The target is a PD-(D/E)XK nuclease superfamily protein from Synechococcus sp. ROS8604.

Target sequence: MEFWNHLYQFIIPFNIKPVWAEAPLLPEHQHFTNGDTSCIWSKKGKWLGKPDLIANFEGVNAVIEIKTSNHPYTKSFDRRQFLKYGGFYSYAYASMQTAAYSQCWKECTGETIDAGIVINVMRDGLQMFVVEHPEMQLRLKNFRKLAKDYHAAH

Starting minibinder sequence: MRRRRRRRRRLERRFSSDLDGAATARYDRDGGTTSFEVSFKVGDSDQRAAVIEAIREYLRALR

Co-folded model of the target and the binder:
């Protein structure tokens, strides 16, 4: 309840025009899923994803990942948090998700995502990170390595 | 490029001075990675409004 209220109060003042919210919002986008209407696919990258939100956010076309956590994110690697929470509860992973899903969107629609947005909602606060295009390219490269490592193990 | 970088520095200073510790904002300047970060505490309506407007200014400049 309180977590959702923090996010709602933060989001509501912005001009946000969603095209994907947990699933495609427009009929012409539904065929991009691989049988699961909440997933989008990258053939080039060989990955699928479940974007939280894809929207025009105040004029910026963005993939938006919304996380909840009991800890603030940092852009630098935090070994203690990694050992305690795993790699999936980090800015690094969330920013990689925005890059990976941007590739999916580009492949499916031909449209370019301008930036990634990571929102970390905590009990007593909120963090917003805007991942600009140069960092998006780095995060995409990092995500490709994760995908290659996964395919090599399976 | 130079104009965008100067505008970002102004926004970072504005966050630091105008928000009086209720929120922080920074640009990452290391390597080829660039991002805008803002953090704030829930419950301060005046500070929240200032954060929201600064975010709009940043996004407007990013477009």
């Amino acid at each position: 309840m309180e977590f959702w209220n923090h996010l709602y109060q933060f989001i509501i003042p912005f001009n946000i025009k969603p095209v994907w919210a947990e699933a495609p919002l427009l009929p012409e986008h539904q065929h991009f899923t691989n049988g699961d209407t909440s997933c989008i696919w990258s053939k080039k990258g060989k990955w699928l994803g479940k974007p939280d939100l894809i929207a025009n956010f105040e004029g910026v076309n963005a993939v938006i990942e919304i996380k909840t956590s009991n800890h603030p994110y940092t852009k630098s690697f935090d070994r203690r948090q990694f050992l305690k929470y795993g790699g999936f509860y980090s800015y690094a992973y969330a920013s990689m998700q925005t890059a990976a899903y941007s590739q999916c969107w580009k492949e499916c629609t031909g449209e370019t995502i301008d930036a990634g947005i990571v929102i970390n909602v905590m009990r007593d606060g909120l963090q917003m990170f805007v991942v600009e295009h140069p960092e998006m390219q780095l995060r995409l490269k990092n995500f490709r390595k994760l995908a290659k490592d996964y395919h090599a193990a399976h | 490029m130079r104009r965008r970088r100067r505008r970002r520095r102004r926004l970072e200073r504005r966050f630091s001075s105008d928000l009086d510790g209720a929120a922080t904002a920074r640009y990452d300047r290391d390597g080829g990675t660039t991002s805008f970060e803002v953090s704030f505490k829930v419950g301060d309506s005046d500070q929240r409004a200032a954060v929201i407007e600064a975010i709009r200014e940043y996004l407007r400049a990013l477009r």

Every structure and every effect on binding here is a computational prediction, not a measurement.

With F36N+R63V, the binder's predicted affinity falls below that of the starting design, which is the initial reference. In the reference, strand residue F36 grazes target M128, F129 and V130, and terminal R63 lies against target G59 and V60. The candidate has no reliable pose, so neither replacement can be singled out.

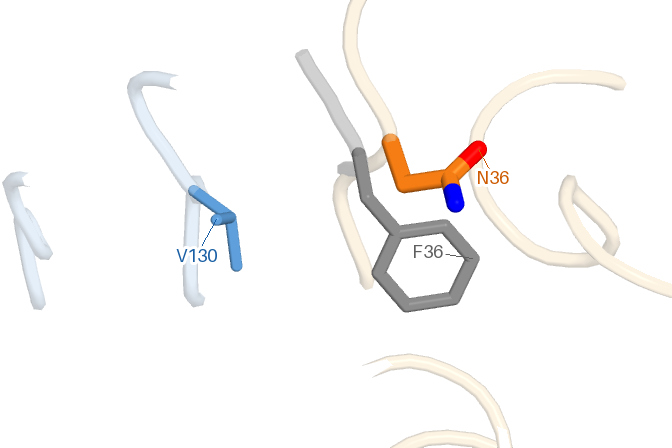
F36N beside target V130, with the old side chain in gray, the new one in orange and target residues in blue. Throughout, dashed lines are the polar contacts of just the one model drawn; the description keeps to bonds found in a majority of the models.

After E37S+V42G+I52G, the binder is predicted to hold on about as tightly as the reference, which stays in place. The smaller residues give up contacts with target F129 and H6, respectively, while helix position 52 goes from touching target P13 and F14 to skimming F14. A new contact between binder K41 and target D124 may compensate.

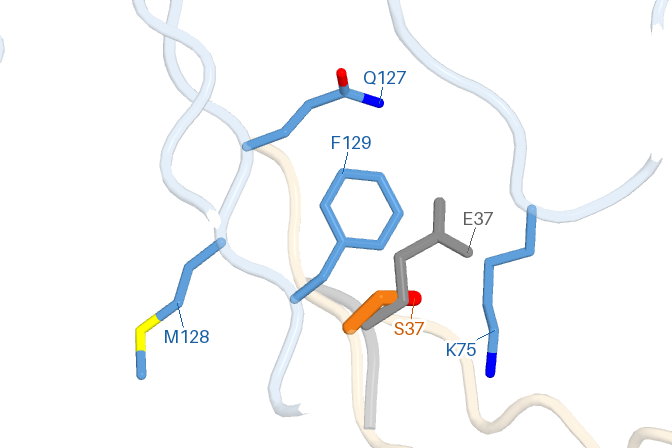
E37S with target K75, Q127, M128 and F129.

Per the model, binding moves downward after F36Q+Y58A+R63L. The reference's helix residue Y58 rests on target V130 and hydrogen-bonds to E132. Alanine offers neither ring nor hydroxyl, a plausible cost, but positions 36 and 63 change too and the pose is uncertain.

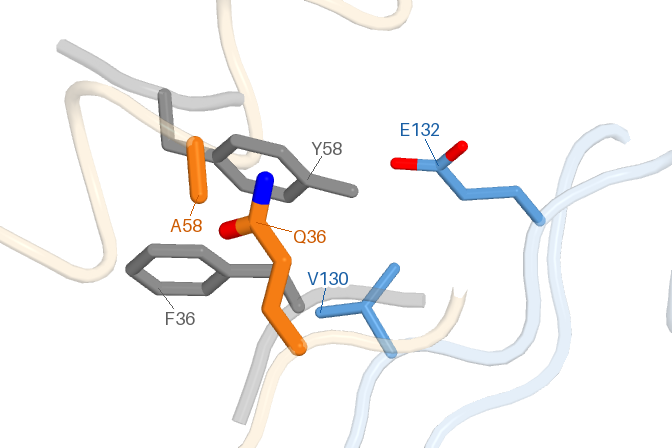
F36Q+Y58A with target V130 and E132.

Under R56W+L62F, predicted affinity goes down. Helix residue R56 ordinarily hydrogen-bonds to the backbone of target P13, leans on F14 and forms a salt bridge with E58, while L62 touches target E132. No dependable pose emerges, but aromatic rings may be poor partners for these acidic residues.

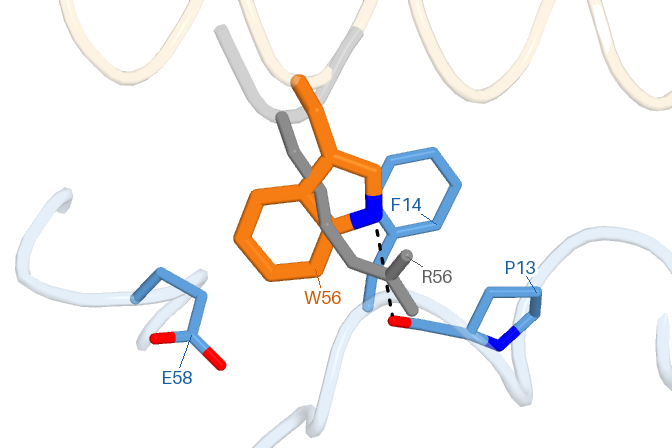
R56W with target P13, F14 and E58.

As long as R8W+F36Y+R56L is included, the binder is expected to underperform the reference. Loop residue R8 has no lasting target contact to lose, whereas leucine at 56 cannot make arginine's salt bridge. That loss may matter, though the complex is too uncertain to separate it from the other replacements.

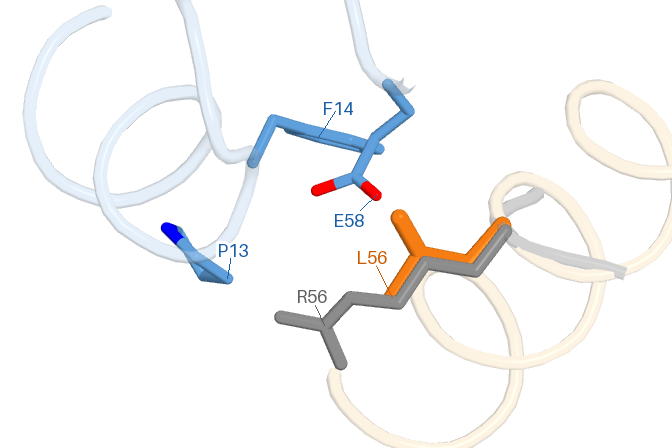
R56L with target P13, F14 and E58.

With T34A+F36W+L62N, computed affinity falls. The reference's T34 and L62 both touch target E132, and F36 lies lightly against the neighboring target strand. Trimming one contact and making another polar could hurt, as could a bulkier ring, but there is no trustworthy pose to tell.

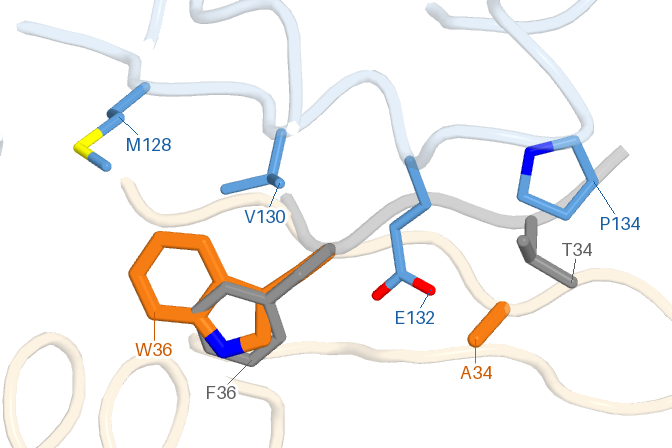
F36W+T34A with target M128, V130, E132 and P134.

After D28E+F40V+Y58T, the binder is predicted to hold on more loosely than the reference. Loop residue D28 only brushes target K75, but strand residue F40 sits against target F10 and L126. Shrinking both F40 and Y58 plausibly removes useful hydrophobic surface, although the new contacts are unresolved.

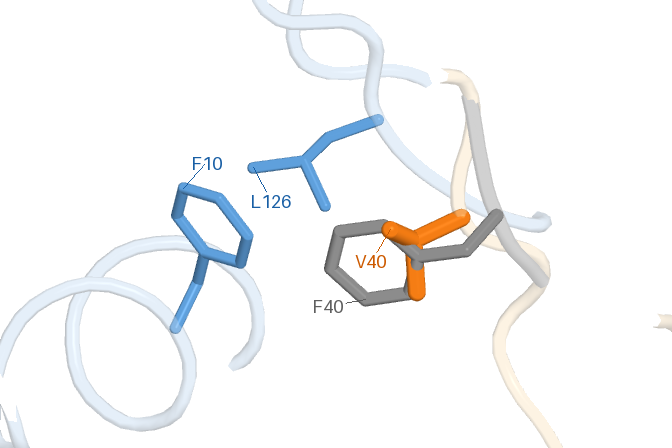
F40V with target F10 and L126.

Per the model, binding moves upward after F40W+V42F+L62R, and this candidate becomes the reference. W40 retains target F10 and L126 and adds a backbone hydrogen bond to L126. Where V42 reaches only target H6, F42 also covers R123 through L126 and bonds to D124, backbone to backbone. R62 adds contact with target V60 and a salt bridge with E132. Longer strand pairing and complementary charge probably outweigh two lost contacts, binder R56 against target E58 and binder R63 against target V60.

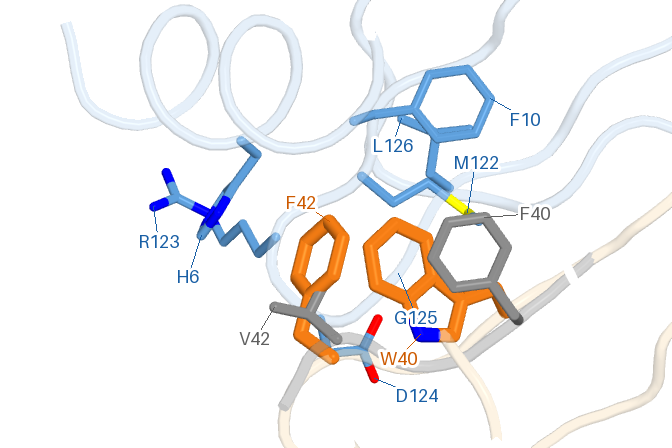
V42F+F40W with target H6, F10 and the stretch from M122 to L126.

Under F36I+E37Q+R63E, modelled affinity goes down. In the reference, F36 now rests on target V130 and pairs with its backbone, E37 touches target F129, and R63 skims target G59. The candidate lacks a convincing pose. Every replacement of F36 so far accompanies a loss, hinting that phenylalanine fits here, though it never changes alone.

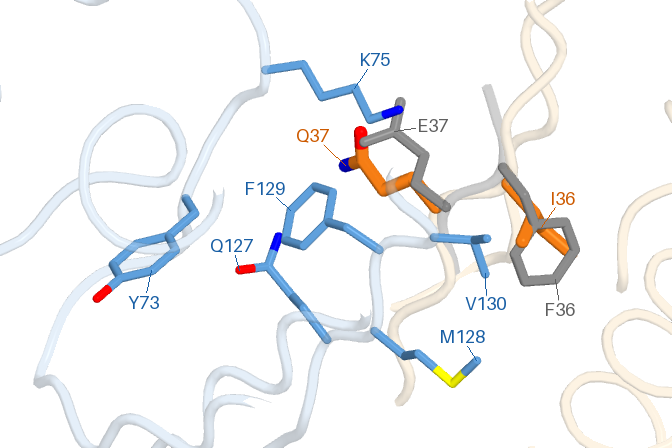
F36I+E37Q with target Y73, K75, Q127, M128, F129 and V130.

As long as V38A+K41L+R48G is included, the binder is predicted to underperform the reference by a wide margin, with no settled pose. V38 normally contacts target M128 and pairs with its backbone, K41 grazes target D124 and G125, and R48 hydrogen-bonds to the backbone of target Q9. Alanine favors strands less than valine, and glycine loosens helices, so the binder's fold may suffer too.

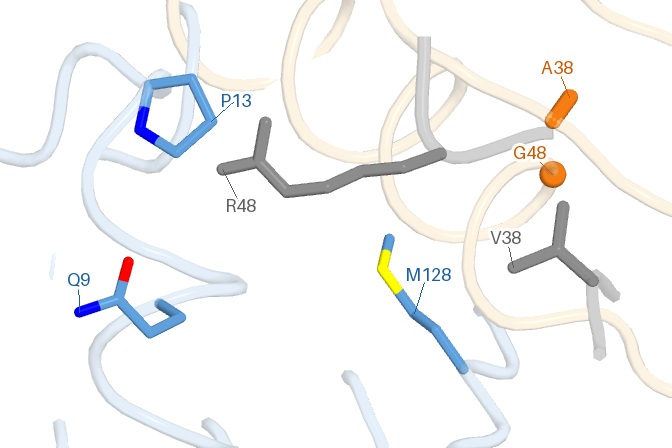
V38A+R48G laid onto the reference's pose, with target Q9, P13 and M128.

With S39T+W40I+G43A, predicted affinity rises, and the candidate becomes the reference. T39 touches target Q127 more lightly than serine does, and loop position 43 still makes no steady contact. I40 keeps target F10 and the backbone bond to L126, but no longer nestles against L126. These contacts do not explain the gain, though β-branched threonine and isoleucine may stabilize the binder's strand.

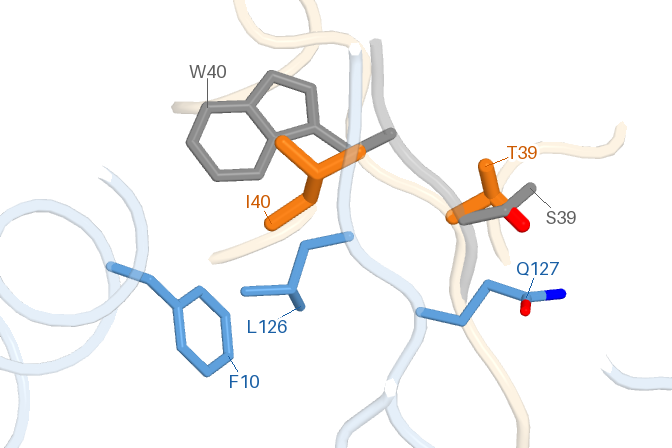
W40I+S39T with target F10, L126 and Q127.

After K41L+F42T+I55M, the binder is expected to hold on far more loosely than the reference. Threonine cannot match the reach of F42 across target H6 and R123 through L126. The candidate also removes a positive charge near target D124 and alters helix residue I55, which contacts target F10, F14 and M128. Without a credible pose, the cause stays open.

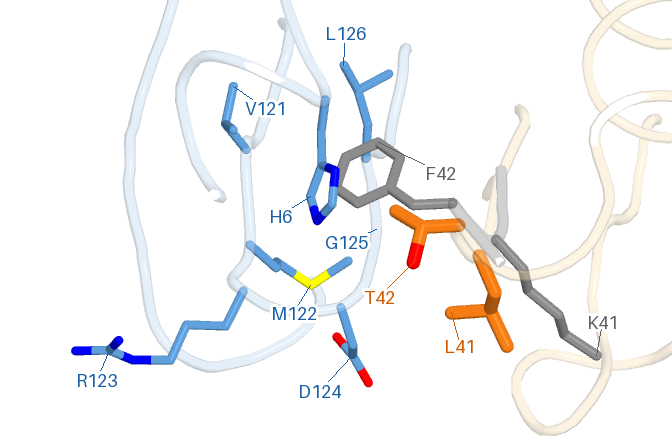
F42T+K41L with target H6 and the stretch from V121 to L126.

Per the model, binding moves sharply downward after E37N+I55A+Y58N. Alanine at 55 likely leaves a gap beside target F10, F14 and M128, and asparagine at 58 lacks the ring that covers target V130. The contact of E37 with target F129 may also go, but the candidate cannot be placed with confidence.

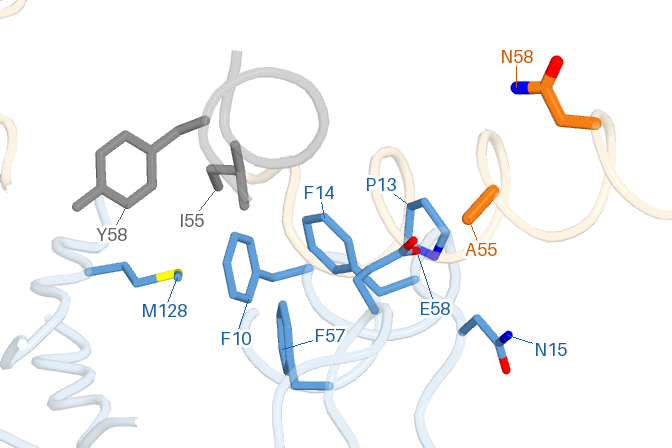
I55A+Y58N laid onto the reference's pose, with target F10, P13, F14, N15, F57, E58 and M128.

Under T33R+I55V, predicted affinity goes up, making this the reference. Loop residue T33 merely brushes target E132 and P134, whereas R33 takes over the E132 salt bridge from binder R62. V55 keeps target F14 and M128 but loses F10, which binder I52 picks up. Binder S35 also gains a hydrogen bond to target K75. The benefit may come from this broader rearrangement.

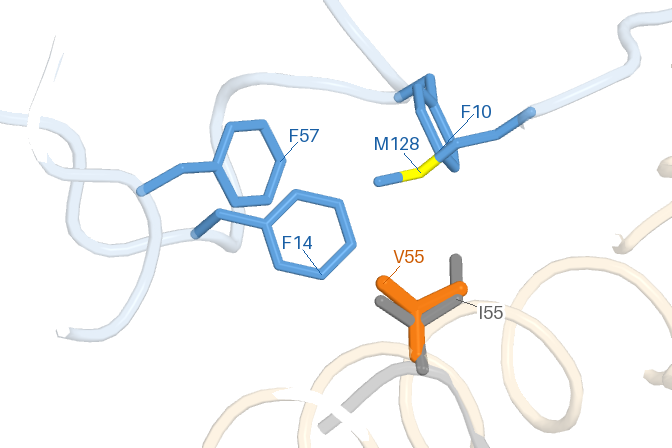
I55V with target F10, F14, F57 and M128.

As long as K41F+R48A+I52G is included, the binder is predicted to fall far short of the reference, and its pose is unclear. I52G is tolerated in an earlier combination, but I52 now covers target F10 as well as P13 and F14, so removing it may cost more. K41 still only grazes the target, and R48 no longer has a steady contact.

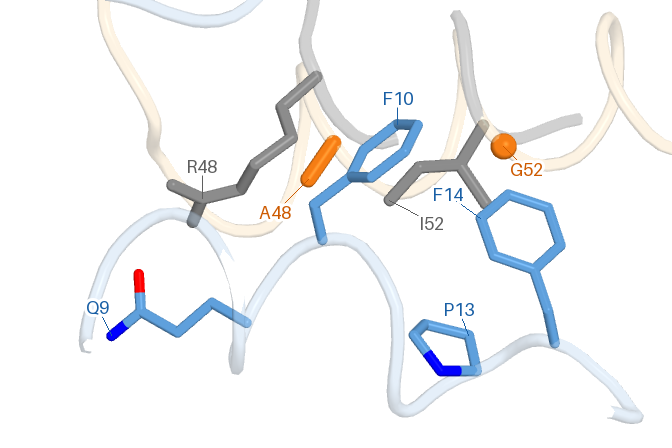
I52G+R48A with target Q9, F10, P13 and F14.

With T34R+K41F+V51I, computed affinity falls. As before, position 34 skims target E132 and E135, position 41 skims target D124 and G125, and helix position 51 makes no lasting contact. The salt bridge with target E132 passes from binder R33 back to R62, and binder T39 settles against target Q127. These shifts do not clearly explain the loss.

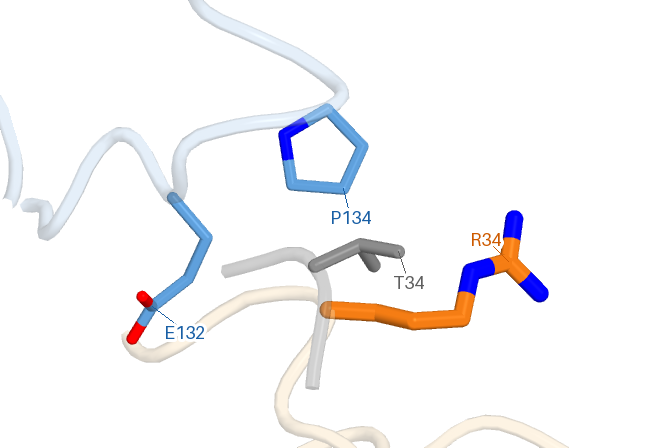
T34R with target E132 and P134.

After T34R+E37S+S45E, the binder is predicted to hold on about as tightly as the reference, which is retained. R34 again only grazes the target, S37 preserves the contact with target F129, and helix position 45 remains out of steady contact. The same salt-bridge exchange occurs, suggesting that K41F or V51I lies behind the preceding loss.

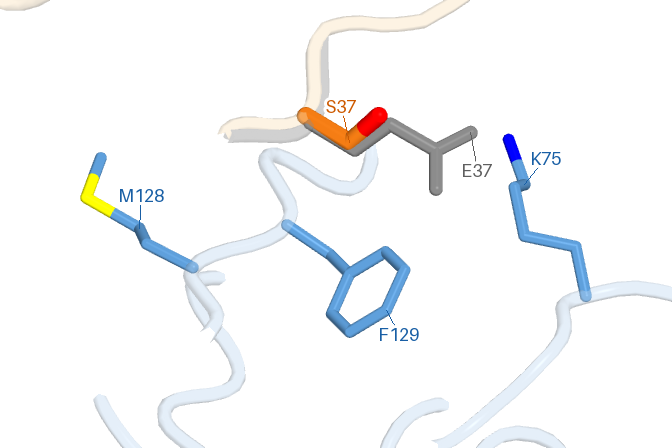
E37S with target K75, M128 and F129.

The best design overall is the T33R+I55V candidate, carrying T33R+S39T+F40I+V42F+G43A+I55V+L62R relative to the start. It is predicted to bind far better than the starting design, with a confidently modelled interface.

Final sequence: MRRRRRRRRRLERRFSSDLDGAATARYDRDGGRTSFEVTIKFADSDQRAAVIEAVREYLRARR

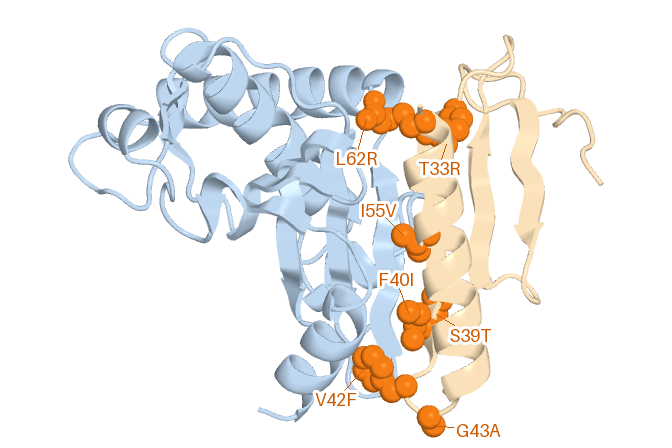
The final complex, with the target in pale blue, the binder in pale orange and side chains that differ from the start as orange spheres.

For this target, the predictions favor a binder strand whose positions 36, 38 and 40 pair with the backbone of target V130, M128 and L126, extended by loop position 42 to D124. The preferred side chains are hydrophobic: phenylalanine at 36 and 42, valine at 38 and isoleucine at 40. On the binder's helix, I52 and V55 cover the patch formed by target F10, P13, F14 and M128, Y58 spans target V130 and E132, and L59 meets target F57, E58 and V60.

Around this core, the predictions favor arginines facing acidic residues: binder R56 and R60 toward target E58, and binder R33 or R62 toward target E132. Binder position 37 tolerates serine. They disfavor combinations that replace F36 or R56, shrink V38, F42 or Y58, cut position 55 to alanine, strip R48 or make K41 hydrophobic. Since every candidate combines replacements, these preferences remain inferences about individual positions.